Engineer: The site on this flavodoxin family protein from Geovibrio is mostly loops, mixing aromatic and aliphatic side chains with small polar ones. How does a 73-residue minibinder cover the greasy parts while satisfying the polar groups?

Target: MKTLVIYGHSSPEQSLSNAAIVAELAKLPDVKVRTLAEHRVNGHFNVEAEQQALVEADRIVFQFPFNWYSLPWILKQWVDEVITYGFAYGEGGDKLKDKSVILSFTTGVQAEGYVSPTTDELLLPVKQTLALTQIRLEPSESSNGMMYIPGFAGDKDEVQAKALAHAKRLAARLK

Starting binder: QESPAARRARRRLMRLIISLIRDAKAARRADPGSKAISKEVDNLEIVLKYVDTTNLDAYDFNMIEAMVKAKYQ

The predicted pose of the binder on its target:
């Protein structure tokens, strides 16, 4: 089973948690990581190249930090540009049918900050977009309280340990 | 590279942290034996270096600013 990790972070190497998760997933056989910041050229994505990467995969993993209760801007731009009529929906738009997708994300805020609404509720617009594409939505994978600001907030070792645990849970699902 | 919005947010946050460092150093002069004040100065200087050197977007800088203000107000 071929897995494509779409790593949606505008500063991909600066994220302690997401970069650690992606680095662990990249060690797995049949997993390819596509770092969106490296594929956004002159402000846009090469739509055909992004779509070809999707076609070649059986499973998609969106890896991202939770920004403003949703996707970071770079991942949203990728969705807007790449998930097109005639490819992912509409006439002839069945290219994501029979594939699956996992929303894999981190939050800076602790789990107690997501009781009403929950992250599942906050992600409903994203899930509705995916439902239009006929892709099979698998259960999400999330980790809360992943903030680390040197000298100010969080614990580096704790965030790294939680990121590793997140990656191991996700890796077990990708086997 | 860095957007104008990120640049503005970085600069505003750095000015806030520099002001906090100035206040903490003044408090240290008034209580030179305090380990807590000396640690606070060291930590604020670490945060300043992080903010100055890390390629983040405006969202990140704005969130850090909100947290710093919540702690020091």

Analyst: At the start, binder helices 2 and 3 lie against target M147 and I149 through F152. The loop between them meets target S10, S11 and Q14, and binder Y59 rests on target N67 and W68. Every structure here, and every gain, loss or tie, is a computed estimate rather than a measurement.

Engineer: Take D57E with K71T. Binder D57 hydrogen-bonds to target S10, and binder K71 leans on target F152.

Analyst: The design comes out level in the prediction, so the starting sequence remains the running best. E57 keeps the hydrogen bond and T71 still meets F152. Both contacts seem to tolerate some change in reach.

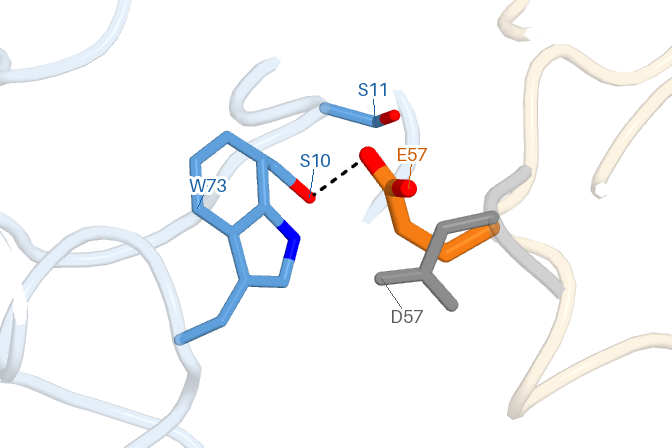
D57E near target S10, S11 and W73, with the old side chain gray, the new one orange and target residues blue. Throughout, dashed lines are the polar contacts of just the one model drawn; the description keeps to bonds found in a majority of the models.

Engineer: What about Y50R and K71M? Y50, on binder helix 2, covers target I149 and P150, while K71 touches target F152.

Analyst: That is far inferior by the score, with no reliable placement on the target. Trading an aromatic ring for a charged group beside nonpolar residues is a plausible cause, but K71M may contribute.

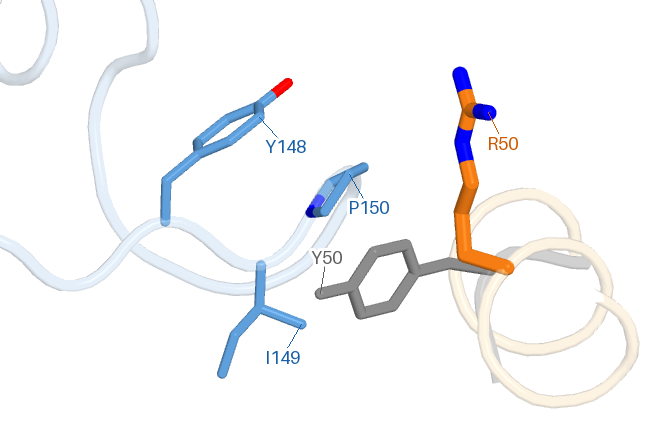
Y50R, overlaid on the earlier pose, with target Y148, I149 and P150.

Engineer: A30Q and E40S, on binder helices 1 and 2? Neither original residue has a lasting contact with the target.

Analyst: They come out behind in the prediction. The new residues also stay off the target, although binder Y72 now meets target F152. The contacts don't explain the loss.

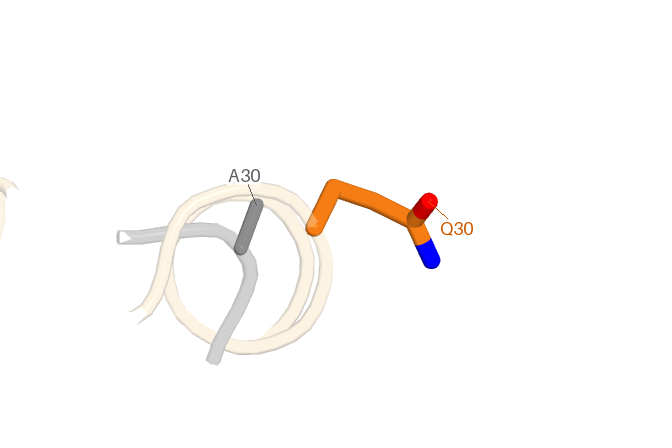
A30Q, with no target residue close enough to draw.

Engineer: Try V47F and L56A. V47, on binder helix 2, sits against target F152, and L56 in the loop only grazes target S11 and Q14.

Analyst: This design comes out ahead and becomes the running best, carrying both swaps forward. F47 spans target I149, G151 and F152, while A56 still grazes the same residues. Binder M63 gains contact with target W68, and binder K71 largely slips off F152. The broad ring probably covers this stretch more fully than valine, helped by glycine's lack of a side chain, though the two swaps are not separated.

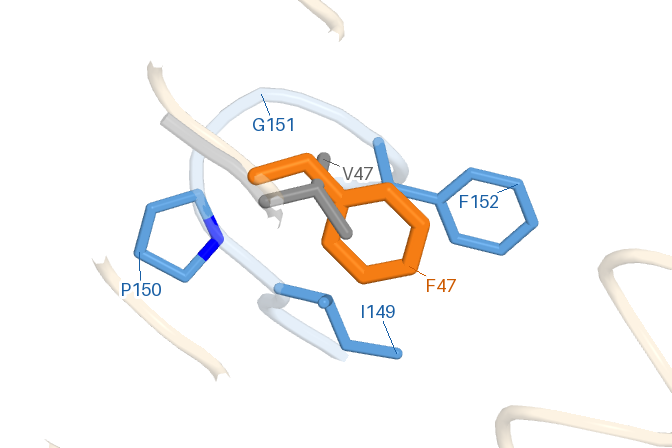
V47F with target I149, P150, G151 and F152.

Engineer: How do L44F and V68N fare? Binder L44 brushes target G151, and V68, on helix 3, presses on target F152.

Analyst: They fall far behind the running best, and the prediction finds no dependable pose. Asparagine would put a polar amide against a nonpolar ring, where it may lack hydrogen-bond partners. The bulkier F44 could also disturb the fit.

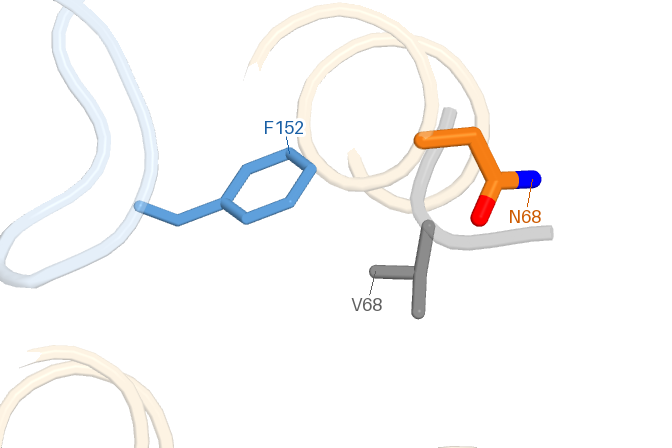
V68N, overlaid on the earlier pose, with target F152.

Engineer: Consider F47A with Y50F. Binder F47 covers target I149, G151 and F152. In the running best, Y50 lies on target I149 and P150 and also hydrogen-bonds to target Q14.

Analyst: By the score it is far inferior, and its placement is uncertain. Alanine gives up the ring at 47, and phenylalanine lacks the hydroxyl at 50. Either loss could matter.

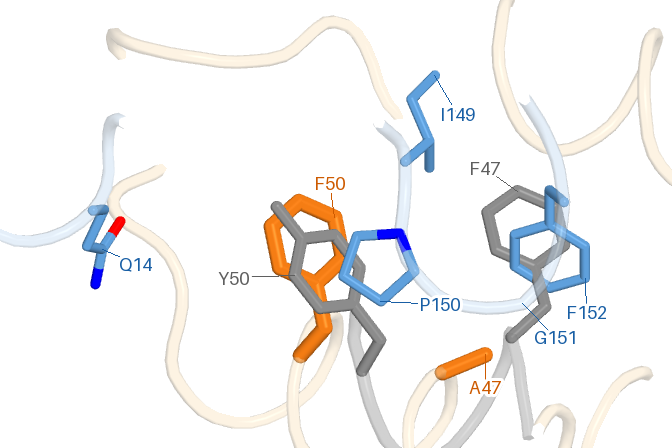
F47A and Y50F with target Q14, I149, P150, G151 and F152.

Engineer: And A56L with V68N? Binder A56 skims target S11 and Q14, and V68 contacts target F152.

Analyst: The design lands far behind in the prediction, without a trustworthy pose. Leucine at 56 is compatible with a pose in the starting binder, whereas both designs containing N68 lose theirs. That points toward V68N, and suggests that F152 favors a nonpolar neighbor there.

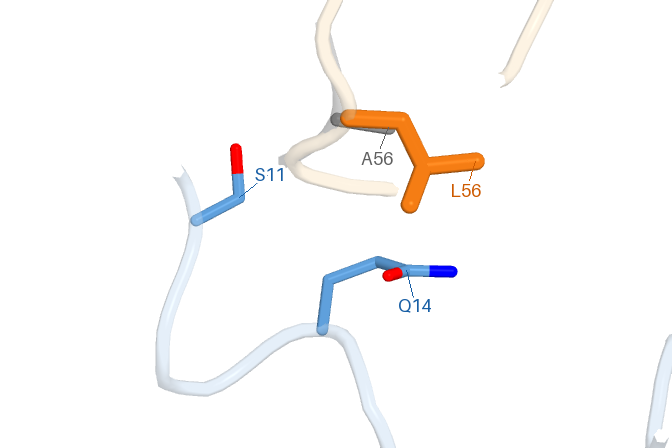
A56L, overlaid on the earlier pose, with target S11 and Q14.

Engineer: What happens with Y59R and K71Y, both on binder helix 3? Y59 rests on target N67 and W68, and K71 now only just reaches target F152.

Analyst: The pair is far inferior by the score, and no convincing complex emerges. Arginine can stack on tryptophan, but it may replace the tyrosine ring poorly here. Tyrosine at 71 might also crowd F152.

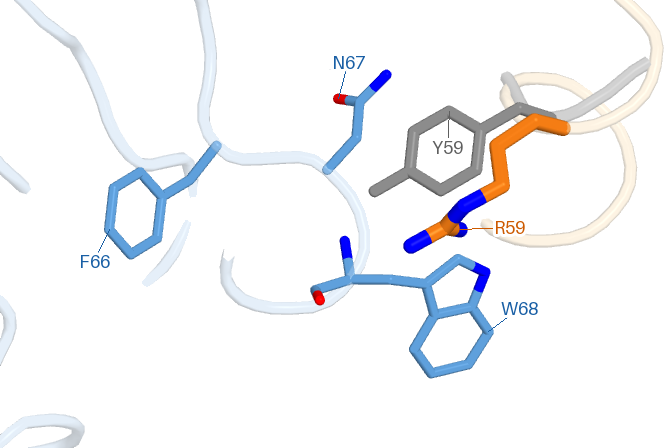
Y59R, overlaid on the earlier pose, with target F66, N67 and W68.

Engineer: Take L44A and F47V. Binder L44 lightly touches target G151, and F47 spreads across target I149, G151 and F152.

Analyst: This comes out far behind, though it keeps a pose. V47 holds G151 and F152 but misses I149, A44 has no stable contact, and binder K71 settles back on F152. The result fits a benefit from the ring at 47, but shortening L44 may also remove support within the binder.

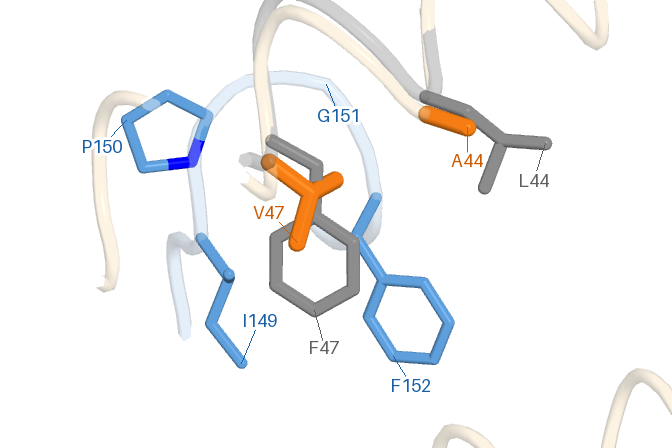
F47V and L44A with target I149, P150, G151 and F152.

Engineer: What of N55K and I64M? In the running best, N55 in the binder loop only brushes target S11 and Q14, and I64, on helix 3, sits on target I149.

Analyst: The design is superior by the score, so both swaps enter the running best. K55 makes a backbone hydrogen bond to S11, and M64 keeps the I149 contact. Binder K71 returns to target F152, while binder M63 leaves target W68. Flexible methionine may fit I149 more easily than branched isoleucine. The hydrogen bond need not depend on lysine's charge, since N55 makes one in the starting complex.

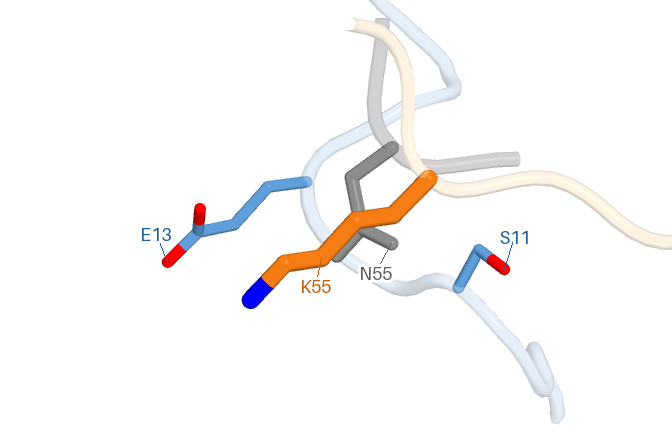
N55K with target S11 and E13.

Engineer: How about D60S and K71R? D60, on binder helix 3, grazes target Q14, and K71 lies against target F152.

Analyst: They come out behind in the prediction. R71 stays on F152 and adds a hydrogen bond to its backbone, and S60 still grazes Q14. However, binder D57 loses a hydrogen bond that it makes to target W73 in the running best. D60 may help arrange that neighboring loop.

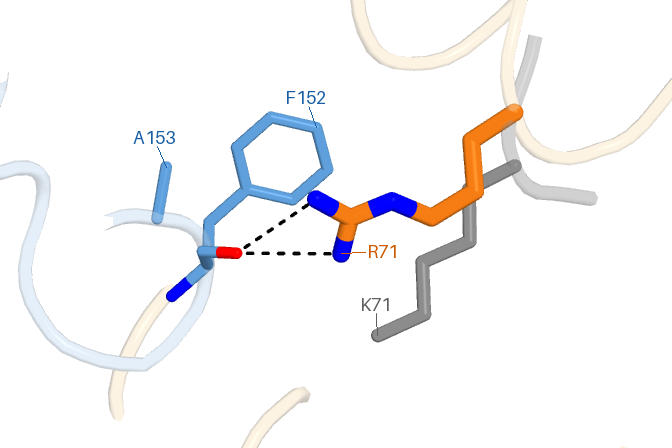
K71R with target F152 and A153.

Engineer: Suppose K71R comes with K49E instead. Binder K49 has no persistent target contact, and K71 is on target F152.

Analyst: The score puts it about even, and the running best stands. E49 stays clear of the target, while R71 again touches F152 and bonds to its backbone. An added hydrogen bond evidently need not improve a design. The comparison also makes D60S the likelier cause of the preceding loss.

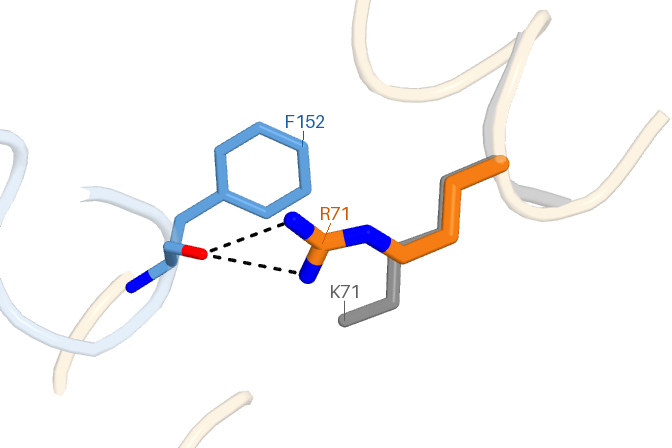
K71R with target F152.

Engineer: Then D60L with K71A? Binder D60 has slight contact with target Q14, and K71 lays its chain on target F152.

Analyst: Far inferior by the score, this design has no credible pose. Leucine removes a carboxylate near the polar part of the site, and alanine offers F152 little surface. Since the shorter threonine is tolerated at 71 earlier, I suspect D60L, without being able to clear K71A.

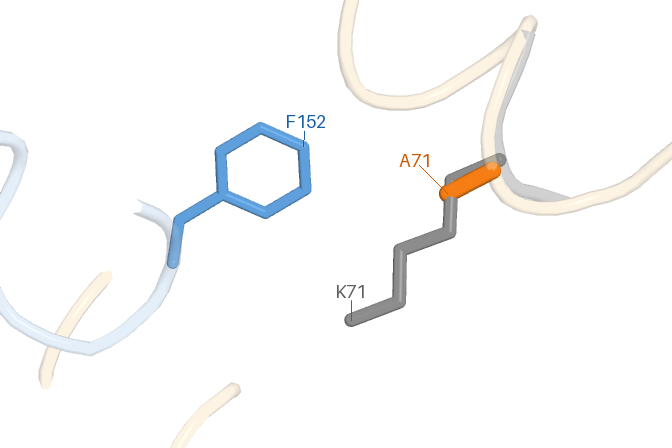
K71A, overlaid on the earlier pose, with target F152.

Engineer: Try Y59F and M64I. Binder Y59 contacts target N67 and W68, and M64 contacts target I149.

Analyst: The prediction places it behind the running best. Both new residues keep those partners, but binder K71 loses target F152. Methionine may seat helix 3 better, or the tyrosine hydroxyl may help in a way the contacts don't show.

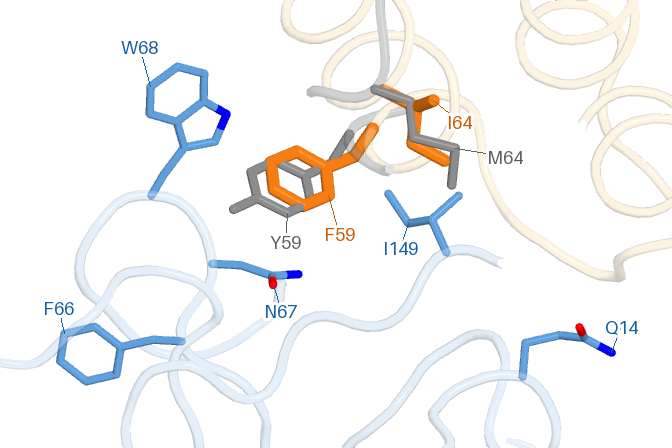
Y59F and M64I with target Q14, F66, N67, W68 and I149.

Engineer: In the binder loop, what do T54S and D57L do? T54 skims target Q14, and D57 hydrogen-bonds to target S10 and W73.

Analyst: Together they are inferior by the score. S54 gains a hydrogen bond to Q14, but L57 merely brushes W73. Binder Y50 loses its bond to Q14, and binder Y59 leaves target N67. Leucine's side chain cannot accept hydrogen bonds, so the loop probably loses an anchor.

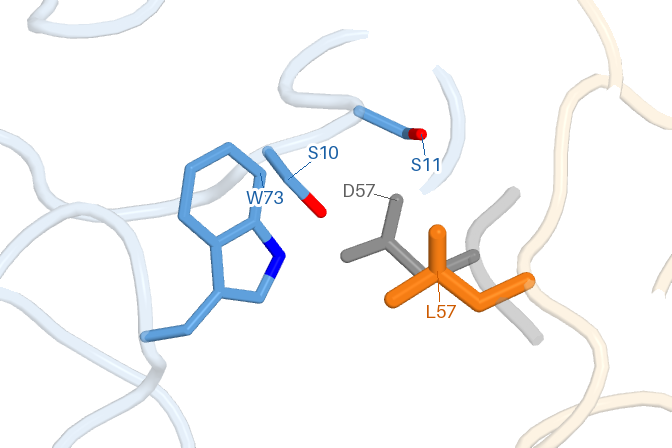
D57L with target S10, S11 and W73.

Engineer: And L44Q with Y59L? Binder L44 sits at the edge of target G151, and Y59 lies on target N67 and W68.

Analyst: That design comes out far behind, with no dependable placement. Leucine lacks the flat face that tyrosine or phenylalanine offers W68, which may matter. Yet every design that changes L44 also drops steeply, so the cause stays ambiguous.

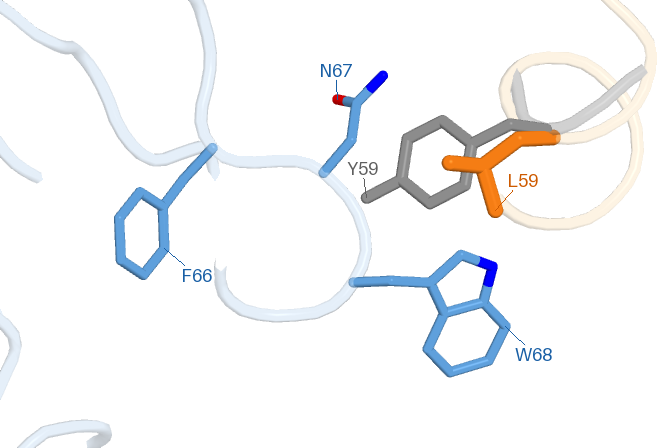
Y59L, overlaid on the earlier pose, with target F66, N67 and W68.

Engineer: Consider D57Y and D60P. Binder D57 bonds to target S10 and W73, and D60 grazes target Q14.

Analyst: It ends up behind in the prediction. Y57 rests against W73 without those hydrogen bonds, and P60 makes no lasting contact. As with L57, binder Y50 loses its bond to Q14 and binder Y59 loses target N67. That repetition suggests the carboxylate at 57 organizes this region, though proline may also reshape the backbone.

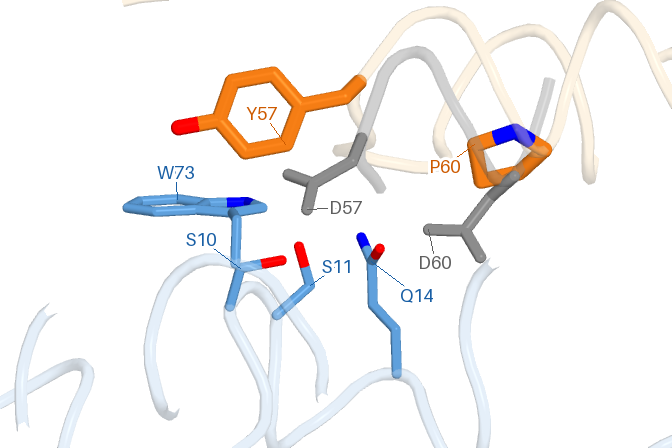
D57Y and D60P with target S10, S11, Q14 and W73.

Engineer: What about I46S and A56S? I46, on binder helix 2, covers target P150 and G151, and A56 brushes target S11 and Q14.

Analyst: By the score, the design is far inferior. S46 hardly reaches P150 and G151, while S56 touches the target much as alanine does. Lost nonpolar cover over the proline is the likelier explanation.

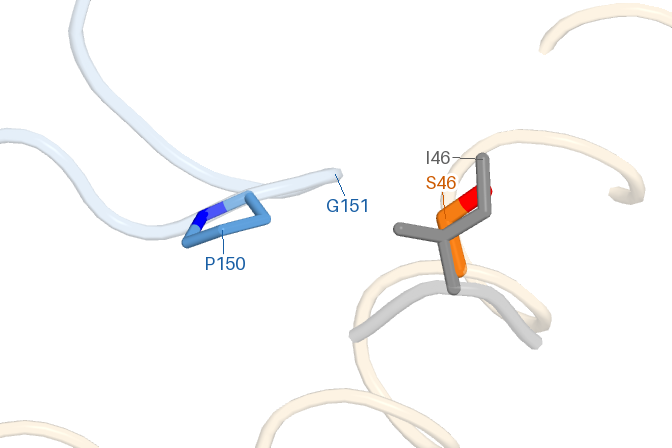
I46S with target P150 and G151.

Engineer: Which design is best overall?

Analyst: The one carrying V47F, N55K, L56A and I64M. It comes out far ahead of the start, with a confidently predicted interface, though whether it really binds is unknown.

Final binder: QESPAARRARRRLMRLIISLIRDAKAARRADPGSKAISKEVDNLEIFLKYVDTTKADAYDFNMMEAMVKAKYQ

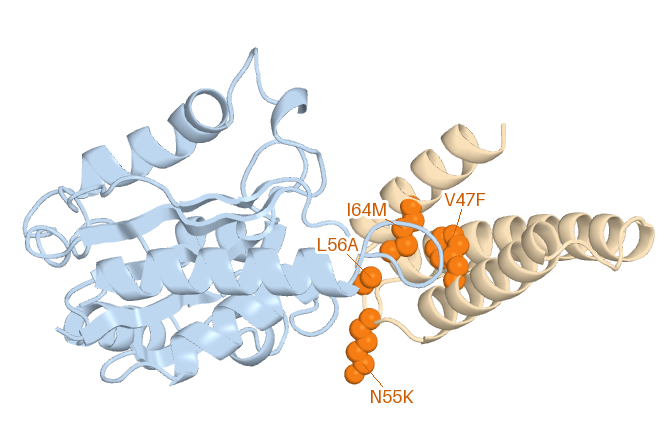
The whole final complex, with the target pale blue, the binder pale orange and the side chains that differ from the start as orange spheres.

Engineer: So what does this target want from a binder?

Analyst: The predictions favor broad nonpolar cover over target M147 and I149 through F152. On the binder, that means an aromatic ring at 47, isoleucine at 46, tyrosine at 50, methionine at 64 and valine at 68. Binder N43 and M67 also contact this stretch but go untested. Position 71 accepts lysine, arginine or threonine in the combinations tried.

Across the rest of the site, they favor a carboxylate at binder 57 for target S10 and W73, a backbone hydrogen bond between binder 55 and target S11, and tyrosine at binder 59 against target N67 and W68. Binder L44 and D60 look worth keeping despite their light contacts. Because the swaps come in pairs, these preferences are inferences. The changes to avoid are small or polar side chains at 46 and 68, loss of the rings at 47, 50 and 59, and bulky uncharged residues in place of the acid at 57.